A single tryptophan, the only one in its chain, marks this site on a biotin/lipoyl-binding carrier protein from Micrococcaceae. The binder is a nanobody, numbered sequentially along its chain. All structures here are computer models, and every effect on binding is a prediction drawn from them, not a measurement.

Target sequence: MAETIAADMGANVWKILVAPGDKVEEDDVFMILEAMKMEIPVTAEDSGTVLSIDVAEGDVVAPGQALIQFESE

Starting nanobody: QVQLQESGGGLVQPGGSLRLSCAASGSILIILGSGWYRQTPGNQRELVATISLFGNINYADSLKGRFTISRENAENTVYLQMNSLKPEDTAIYYCKYRAILPRRSLGEYWGQGTQVTVSS

Here is the predicted structure of the unmutated complex.
């Protein structure tokens, strides 16, 4: 099932840990966002495969902005 | 695998000081945060202090500035300086790390605990 992983709030993209084609398991980390000096891991809710990455390290994202296209198993 | 090695506990008189340390070893991609908790028999572990990836520090309100958390990133080590110790500080002190391993798994890792006893 394909889905879009989106930002919950405004943040900076600090570090992206995945690439297109990567397989992940539940609770694995896609990337770390930073907001007001708080680290915000973006994690997988289910096992699956990363389809694409919509952002780059250093980007500023808004609430609801797409981060990753993901194919859950 | 992450391994935590705590040291610095022991017996001390009221008013004394101890410095706890906790070194993390193993394959670690990113340390998101580290800290110290303490526990007395029959009670839940309670927060003492944390320090986060971006440098935010939190202390339990009851410590009134007697304890200081710090870290040495080159050695993956977190410290707790405890001053003006009181008998009510007697507890097992646990270090905790929040970390991402090379396979991108996020986990919380606890030390085995070190006893601090404050008694005259």
């Amino acid at each position: 099932m394909a889905e879009t992983i989106a930002a919950d709030m405004g943040a900076n993209v600090w570090k992206i840990l995945v690439a297109p084609g990567d397989k992940v398991e539940e609770d694995d980390v896609f990337m770390i966002l930073e907001a007001m000096k708080m680290e915000i891991p973006v994690t997988a809710e289910d096992s699956g495969t990363v389809l694409s990455i919509d952002v780059a390290e250093g980007d500023v994202v808004a609430p609801g902005q797409a981060l990753i296209q993901f194919e859950s198993e | 695998q992450v391994q935590l090695q705590e040291s610095g506990g022991g017996l001390v008189q009221p008013g004394g000081s101890l410095r706890l340390s906790c070194a993390a070893s193993g394959s670690i991609l990113i340390i998101l945060g580290s800290g110290w908790y303490r526990q007395t028999p029959g009670n839940q572990r309670e927060l003492v202090a944390t320090i986060s990836l971006f440098g935010n520090i939190n202390y339990a309100d009851s410590l009134k500035g007697r304890f200081t958390i710090s870290r040495e990133n080159a050695e993956n080590t977190v410290y707790l300086q405890m001053n003006s110790l009181k008998p009510e500080d007697t507890a097992i002190y646990y270090c905790k790390y929040r970390a991402i391993l090379p396979r991108r798994s996020l986990g919380e890792y606890w030390g085995q605990g070190t006893q601090v006893t404050v008694s005259s």

The site includes the target's Trp14, nonpolar Leu17, Val29 and Ile32, an acidic stretch from Glu25 to Asp28, and the turn and strand carrying Lys37 and Glu39. Each candidate is compared with the parent sequence, the best design up to that point.

## Candidate 1: F54E

Binder Phe54, in CDR2, lies against the target's Trp14, Glu34, Lys37, Met38 and Glu39. Swapping it for glutamate is predicted to diminish binding sharply. The complex can no longer be modelled reliably, probably because a broad ring gives way to a negative charge between two target glutamates.

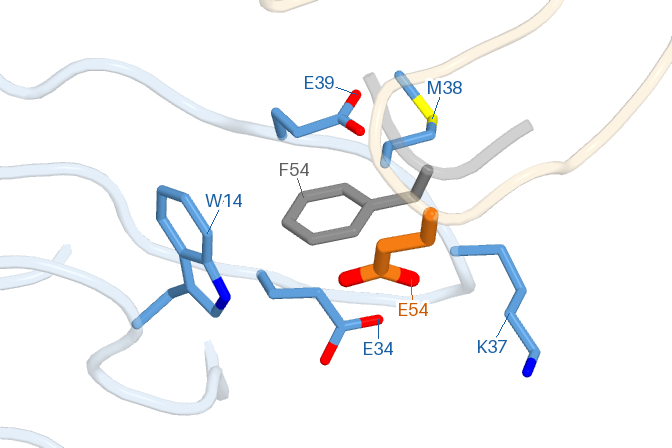
F54E beside target Trp14, Glu34 and Glu39, with the old side chain gray, the new one orange and target residues blue. Only one of the repeated predictions is pictured each time, with dashes for its possible hydrogen bonds; the discussion ignores those that don't recur across predictions.

## Candidate 2: R104F/L106F

In CDR3, Arg104 forms a salt bridge with target Asp22, touches Leu17 and Val18, and hydrogen-bonds to the Leu17 and Val29 backbones. Leu106 grazes target Asp27, Val29 and Pro41. The pair of swaps is predicted to diminish binding. Phe104 keeps the backbone bond to Val29 but loses the salt bridge, Phe106 only skims Val29, and both Leu29 and Leu32 in the binder lose contacts. Either ring could be responsible.

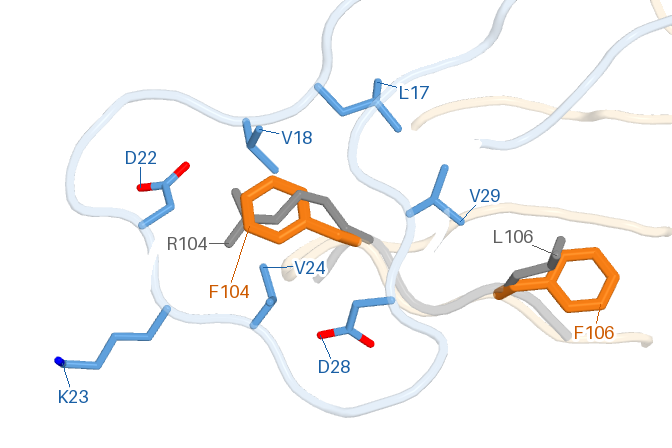
R104F/L106F near target Leu17, Asp22 and Val29.

## Candidate 3: L29I/S52N

Binder Leu29, in CDR1, rests on target Leu17, while Ser52, in CDR2, brushes target Lys37 and Glu39. Predicted binding is essentially unchanged. Asn52 hydrogen-bonds to Glu39 and the Lys37 backbone, but binder Asn56 loses its own bond to that backbone and Ile29 drifts out of contact. Gains and losses may cancel.

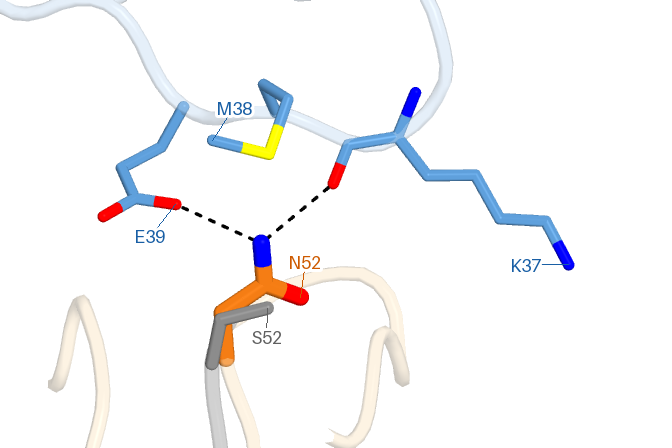
S52N next to target Lys37 and Glu39.

## Candidate 4: F54N

Asparagine replaces the binder's Phe54 ring, which spans target Trp14, Glu34 and Lys37 through Glu39. A steep drop in binding is predicted, and no dependable binding arrangement emerges. Asparagine is neutral, so losing the ring appears costly even without added charge.

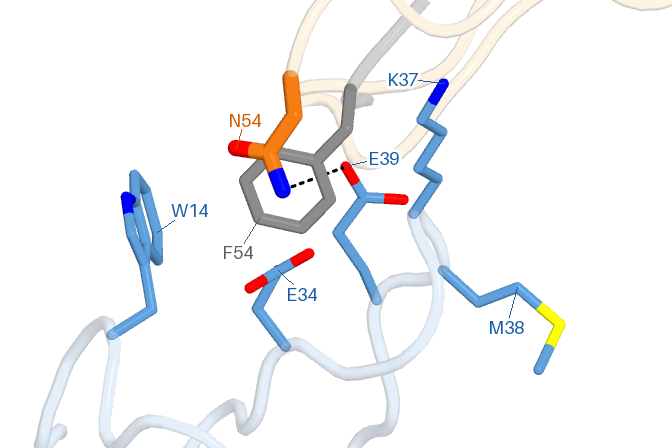
F54N among target Trp14, Glu34 and Met38.

## Candidate 5: L106F

Binder Leu106, loosely touching target Asp27, Val29 and Pro41, is now swapped alone. This is predicted to diminish binding greatly. Phe106 finds no lasting contact, and binder Arg104 loses its bond to the target's Leu17 backbone. The ring may fit poorly and disturb CDR3, though the contacts do not explain why candidate 2 suffers less.

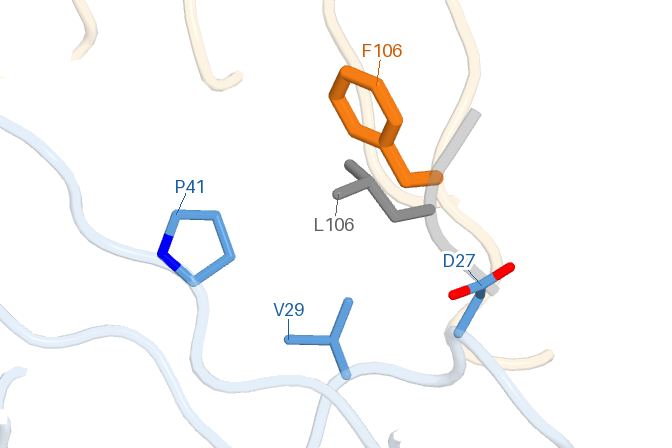
L106F near target Asp27, Val29 and Pro41.

## Candidate 6: S52Y/L53K

Binder Ser52 sits at the fringe of target Lys37 and Glu39, and Leu53 leans on Trp14 and Glu39. Together the swaps are predicted to diminish binding. Tyr52 merely grazes Glu39, while Lys53 keeps Trp14 but forms no salt bridge with Glu39. Lost packing is a plausible cause, though the two effects cannot be separated.

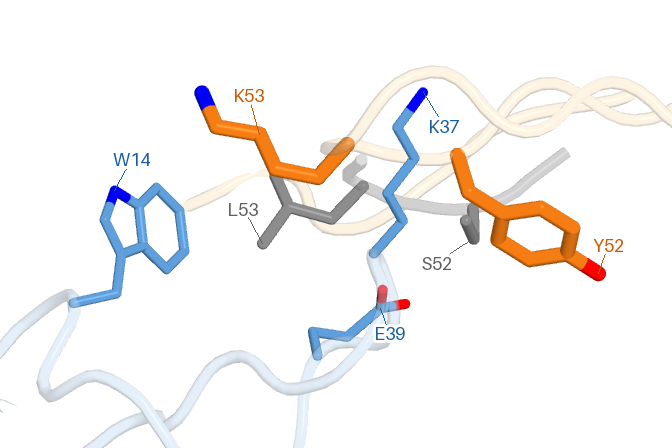
S52Y/L53K facing target Trp14, Lys37 and Glu39.

## Candidate 7: L32F/I100L

The binder's Leu32 (CDR1) meets target Glu39, and its Ile100 (CDR3) covers target Leu17, Val29 and Ile32. Weaker binding is predicted. Phe32 adds target Ile32 and Pro41, but Leu100 retains only Val29, and binder Leu29 and Ile30 both leave Leu17. Uncovering Leu17 may outweigh the ring's wider reach.

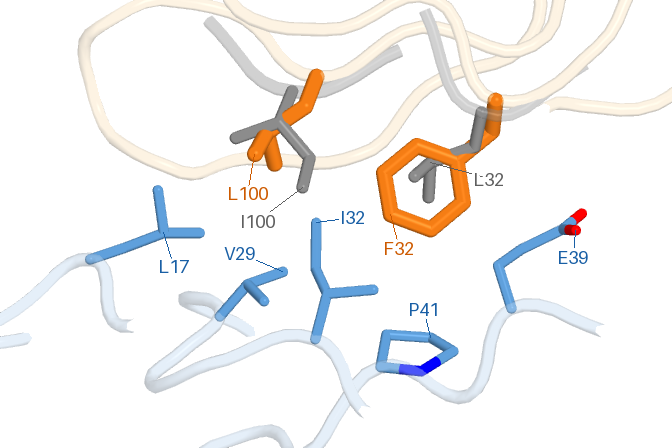
L32F/I100L against target Leu17, Val29, Ile32 and Glu39.

## Candidate 8: R98W

Arg98, in the binder's CDR3, makes a salt bridge with target Glu39. Tryptophan here is predicted to diminish binding. It holds no consistent target contact, so the charge pair seems to be lost with nothing in return.

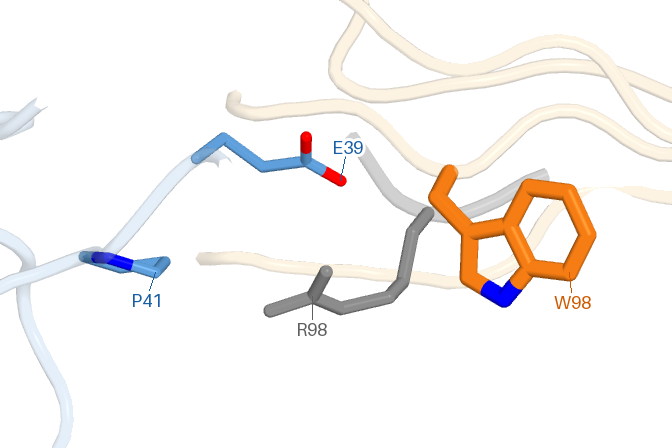
R98W near target Glu39 and Pro41.

## Candidate 9: S52A

This swap removes the hydroxyl from binder Ser52, which lightly touches target Lys37 and Glu39. It is predicted to boost binding, and joins the parent sequence. Ala52 only brushes Glu39, so no new contact explains the gain. A methyl group may be easier to bury than a hydroxyl lacking a good partner.

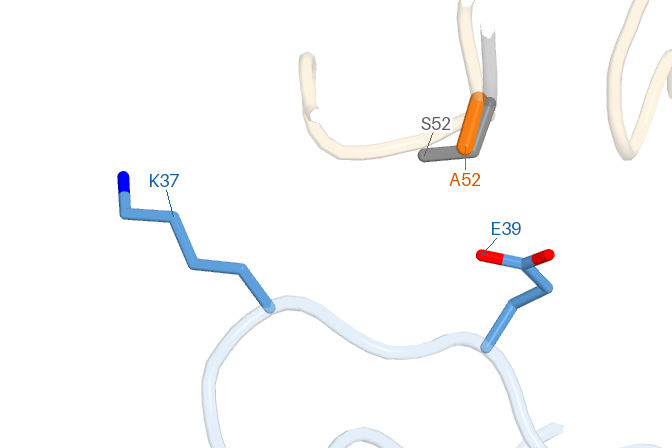
S52A beside target Lys37 and Glu39.

## Candidate 10: L106I

Binder Leu106, marginally in contact with target Asp27, Val29 and Pro41, becomes its isomer. The models predict a boost in binding, and the swap is carried forward. Ile106 settles onto Val29 and Pro41. Branching nearer the backbone seems to suit this nonpolar spot better than the shape of leucine or phenylalanine.

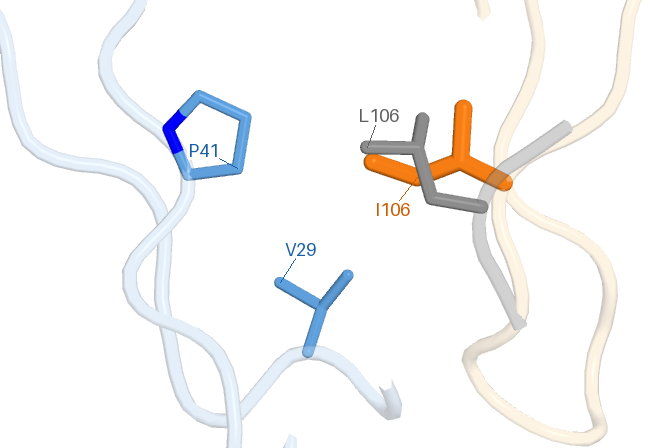
L106I with target Val29 and Pro41.

## Candidate 11: L29I

The same exchange is made at binder Leu29, which lies against target Leu17. Here it is predicted to diminish binding. Ile29 scarcely reaches Leu17, suggesting that leucine's longer reach helps and that Asn52 may have offset this loss in candidate 3.

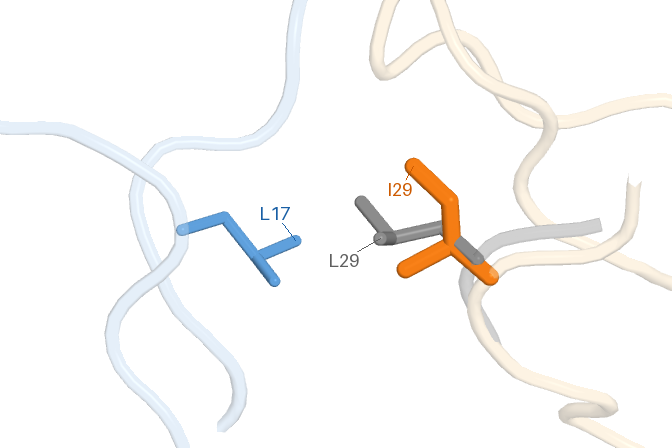
L29I opposite target Leu17.

## Candidate 12: L53M/R98K

Binder Leu53 touches target Trp14 and Glu39, and in this parent sequence Arg98 only grazes Glu39. The two conservative swaps are predicted to diminish binding. Met53 keeps both partners, but Lys98 has no stable contact and binder Ile30 slips off Trp14. Lysine's shorter reach or methionine's flexibility could each contribute.

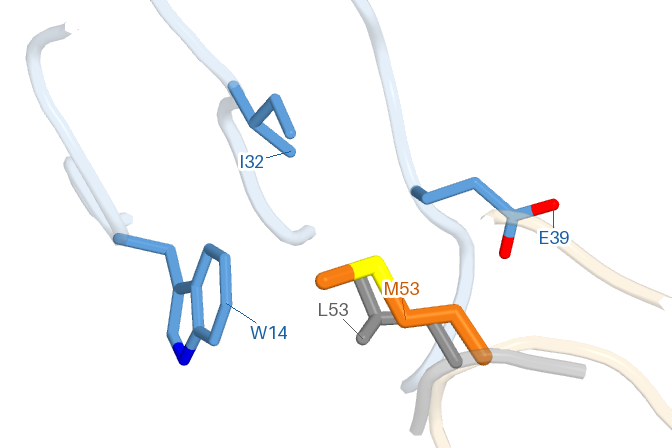
L53M near target Trp14, Ile32 and Glu39.

## Candidate 13: R103N/S105K

In CDR3, Arg103 skims target Glu25 and Asp28, and Ser105 skims Asp28. This candidate is predicted to boost binding and becomes the parent sequence. Lys105 forms salt bridges with Glu25 and Asp28 and hydrogen-bonds to the Glu26 backbone. Asn103 remains peripheral, and binder Leu29 loses target Leu17. A better-placed positive charge is the likely benefit, although neither swap is tested alone.

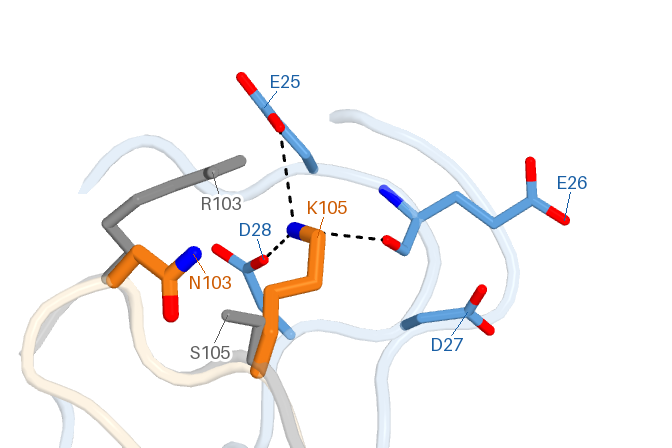
R103N/S105K along target Glu25, Glu26 and Asp28.

## Candidate 14: L53R

Arginine replaces binder Leu53 where it rests on target Trp14 and Glu39. Predicted binding falls a long way. Like lysine earlier, Arg53 keeps Trp14 without pairing with Glu39, and new contacts from binder Ile30 to target Lys15 and Ile32 do not compensate. The position appears to prefer nonpolar packing despite the nearby acid.

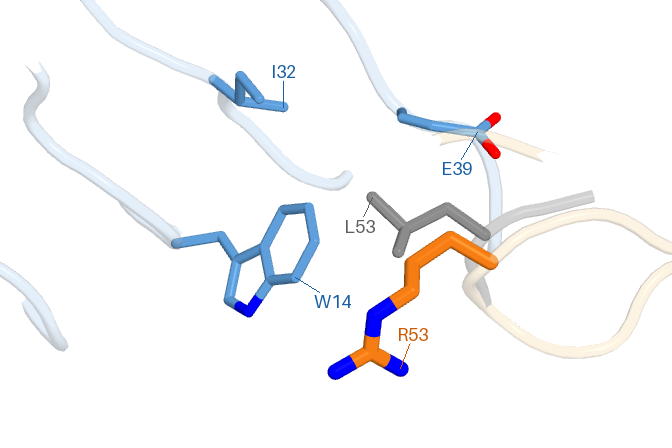
L53R beside target Trp14, Ile32 and Glu39.

## Candidate 15: F54G

Glycine strips away the binder's Phe54 side chain, which contacts target Trp14, Glu34 and Lys37 through Glu39. The swap is predicted to diminish binding severely. Gly54 gains a backbone hydrogen bond to Glu39 and binder Leu29 regains Leu17, but binder Leu32, Asn56 and Arg98 all lose their contacts. The ring probably helps hold these neighbors in position.

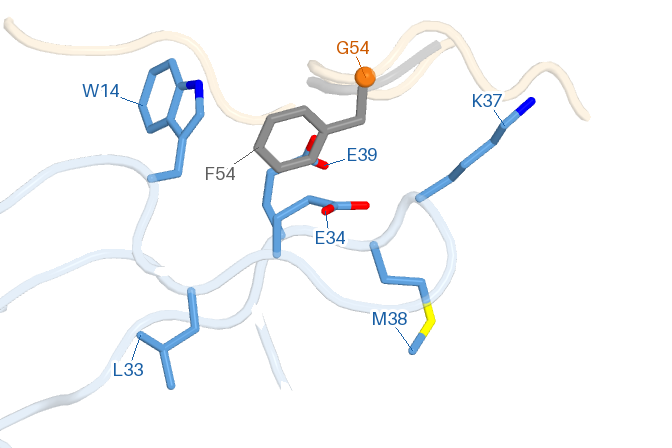
F54G near target Trp14, Lys37 and Glu39.

## Candidate 16: R104L

Binder Arg104 now touches target Val18 and Asp28, bridges to Asp22 and bonds backbone to backbone with Val29. Leucine is predicted to leave binding about where it was, and the parent sequence stays. Leu104 contacts Leu17 and Asp28 and preserves the backbone bond. Nonpolar contact can apparently stand in for the salt bridge.

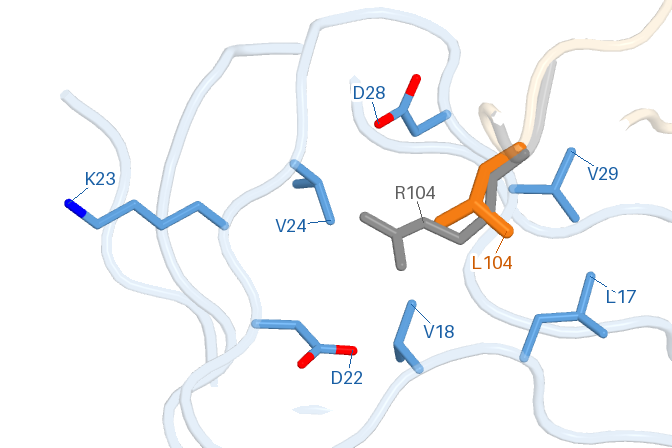
R104L among target Leu17, Asp22, Asp28 and Val29.

## Candidate 17: F54H

Histidine puts a smaller, polar ring where binder Phe54 meets target Trp14, Glu34 and Lys37 through Glu39. A large loss of binding is predicted. His54 touches and hydrogen-bonds to Glu34 but gives up the other partners, and added packing elsewhere does not rescue it. Phenylalanine's broad nonpolar face seems more valuable than that bond.

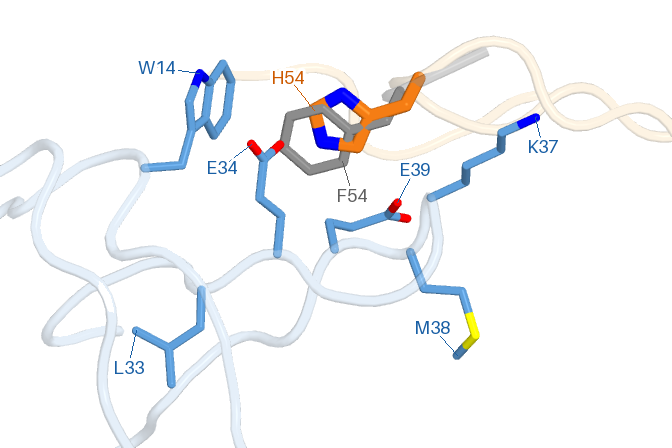
F54H with target Trp14, Glu34 and Glu39.

## Candidate 18: A52D/N103E

Binder Ala52 and Asn103 lightly touch target Glu39 and Asp28, respectively. Making both acidic is predicted to diminish binding markedly. Asp52 sits close to the like-charged Glu39, which loses contact with binder Leu32 and Leu53, while Glu103 stays at the edge of Asp28. Repulsion is the likely cause, most visibly at position 52.

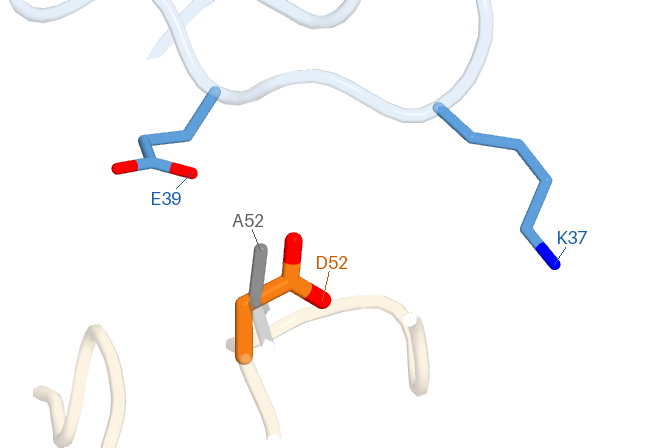
A52D near target Lys37 and Glu39.

## Candidate 19: N56D/I100H

Binder Asn56 hydrogen-bonds to the target's Lys37 backbone, and Ile100 sits on Leu17, Val29 and Ile32. The models predict much weaker binding. Asp56 loses the bond, plausibly because aspartate cannot donate one to a backbone carbonyl. His100 loses target Ile32, and binder Leu32 leaves Glu39. Either swap may account for the decline.

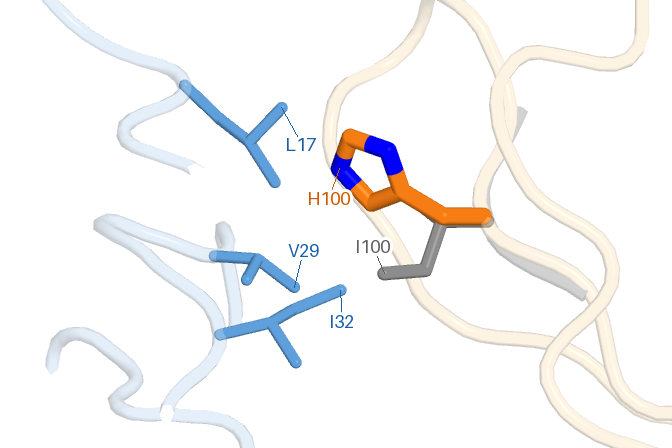
I100H against target Leu17, Val29 and Ile32.

## What this target wants

The best design carries S52A/R103N/S105K/L106I. It is predicted to bind far better than the starting nanobody, with a confidently modelled interface.

Best sequence: QVQLQESGGGLVQPGGSLRLSCAASGSILIILGSGWYRQTPGNQRELVATIALFGNINYADSLKGRFTISRENAENTVYLQMNSLKPEDTAIYYCKYRAILPNRKIGEYWGQGTQVTVSS

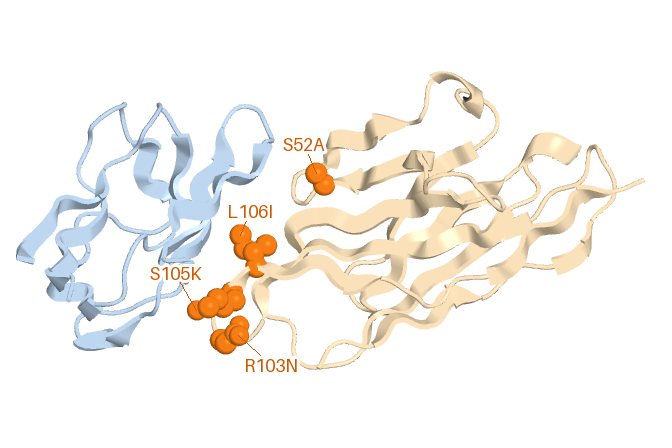
The whole complex, with the target pale blue, the binder pale orange and side chains that differ from the start as orange spheres.

The predictions favor a nonpolar core around the target's Trp14, made of binder Phe54, Leu53 and Ile30. Phe54 is the clearest requirement, since every replacement tried is heavily penalized. Binder Ile100 and Ile106 extend the packing over target Leu17, Val29, Ile32 and Pro41, although Ile100 is only varied in paired swaps. Alanine suits position 52, and leucine is preferred to isoleucine at 29.

Around this core, the models favor positive charges that actually reach target acids: Arg98 to Glu39, and Lys105, introduced with Asn103, to Glu25 and Asp28. Binder Asn56 and position 104 bond to the target backbone, with 104 accepting arginine or leucine. The predictions argue against acidic residues in CDR2, positive charge at 53, polar or tiny residues at 54, and large rings at 98 or 106.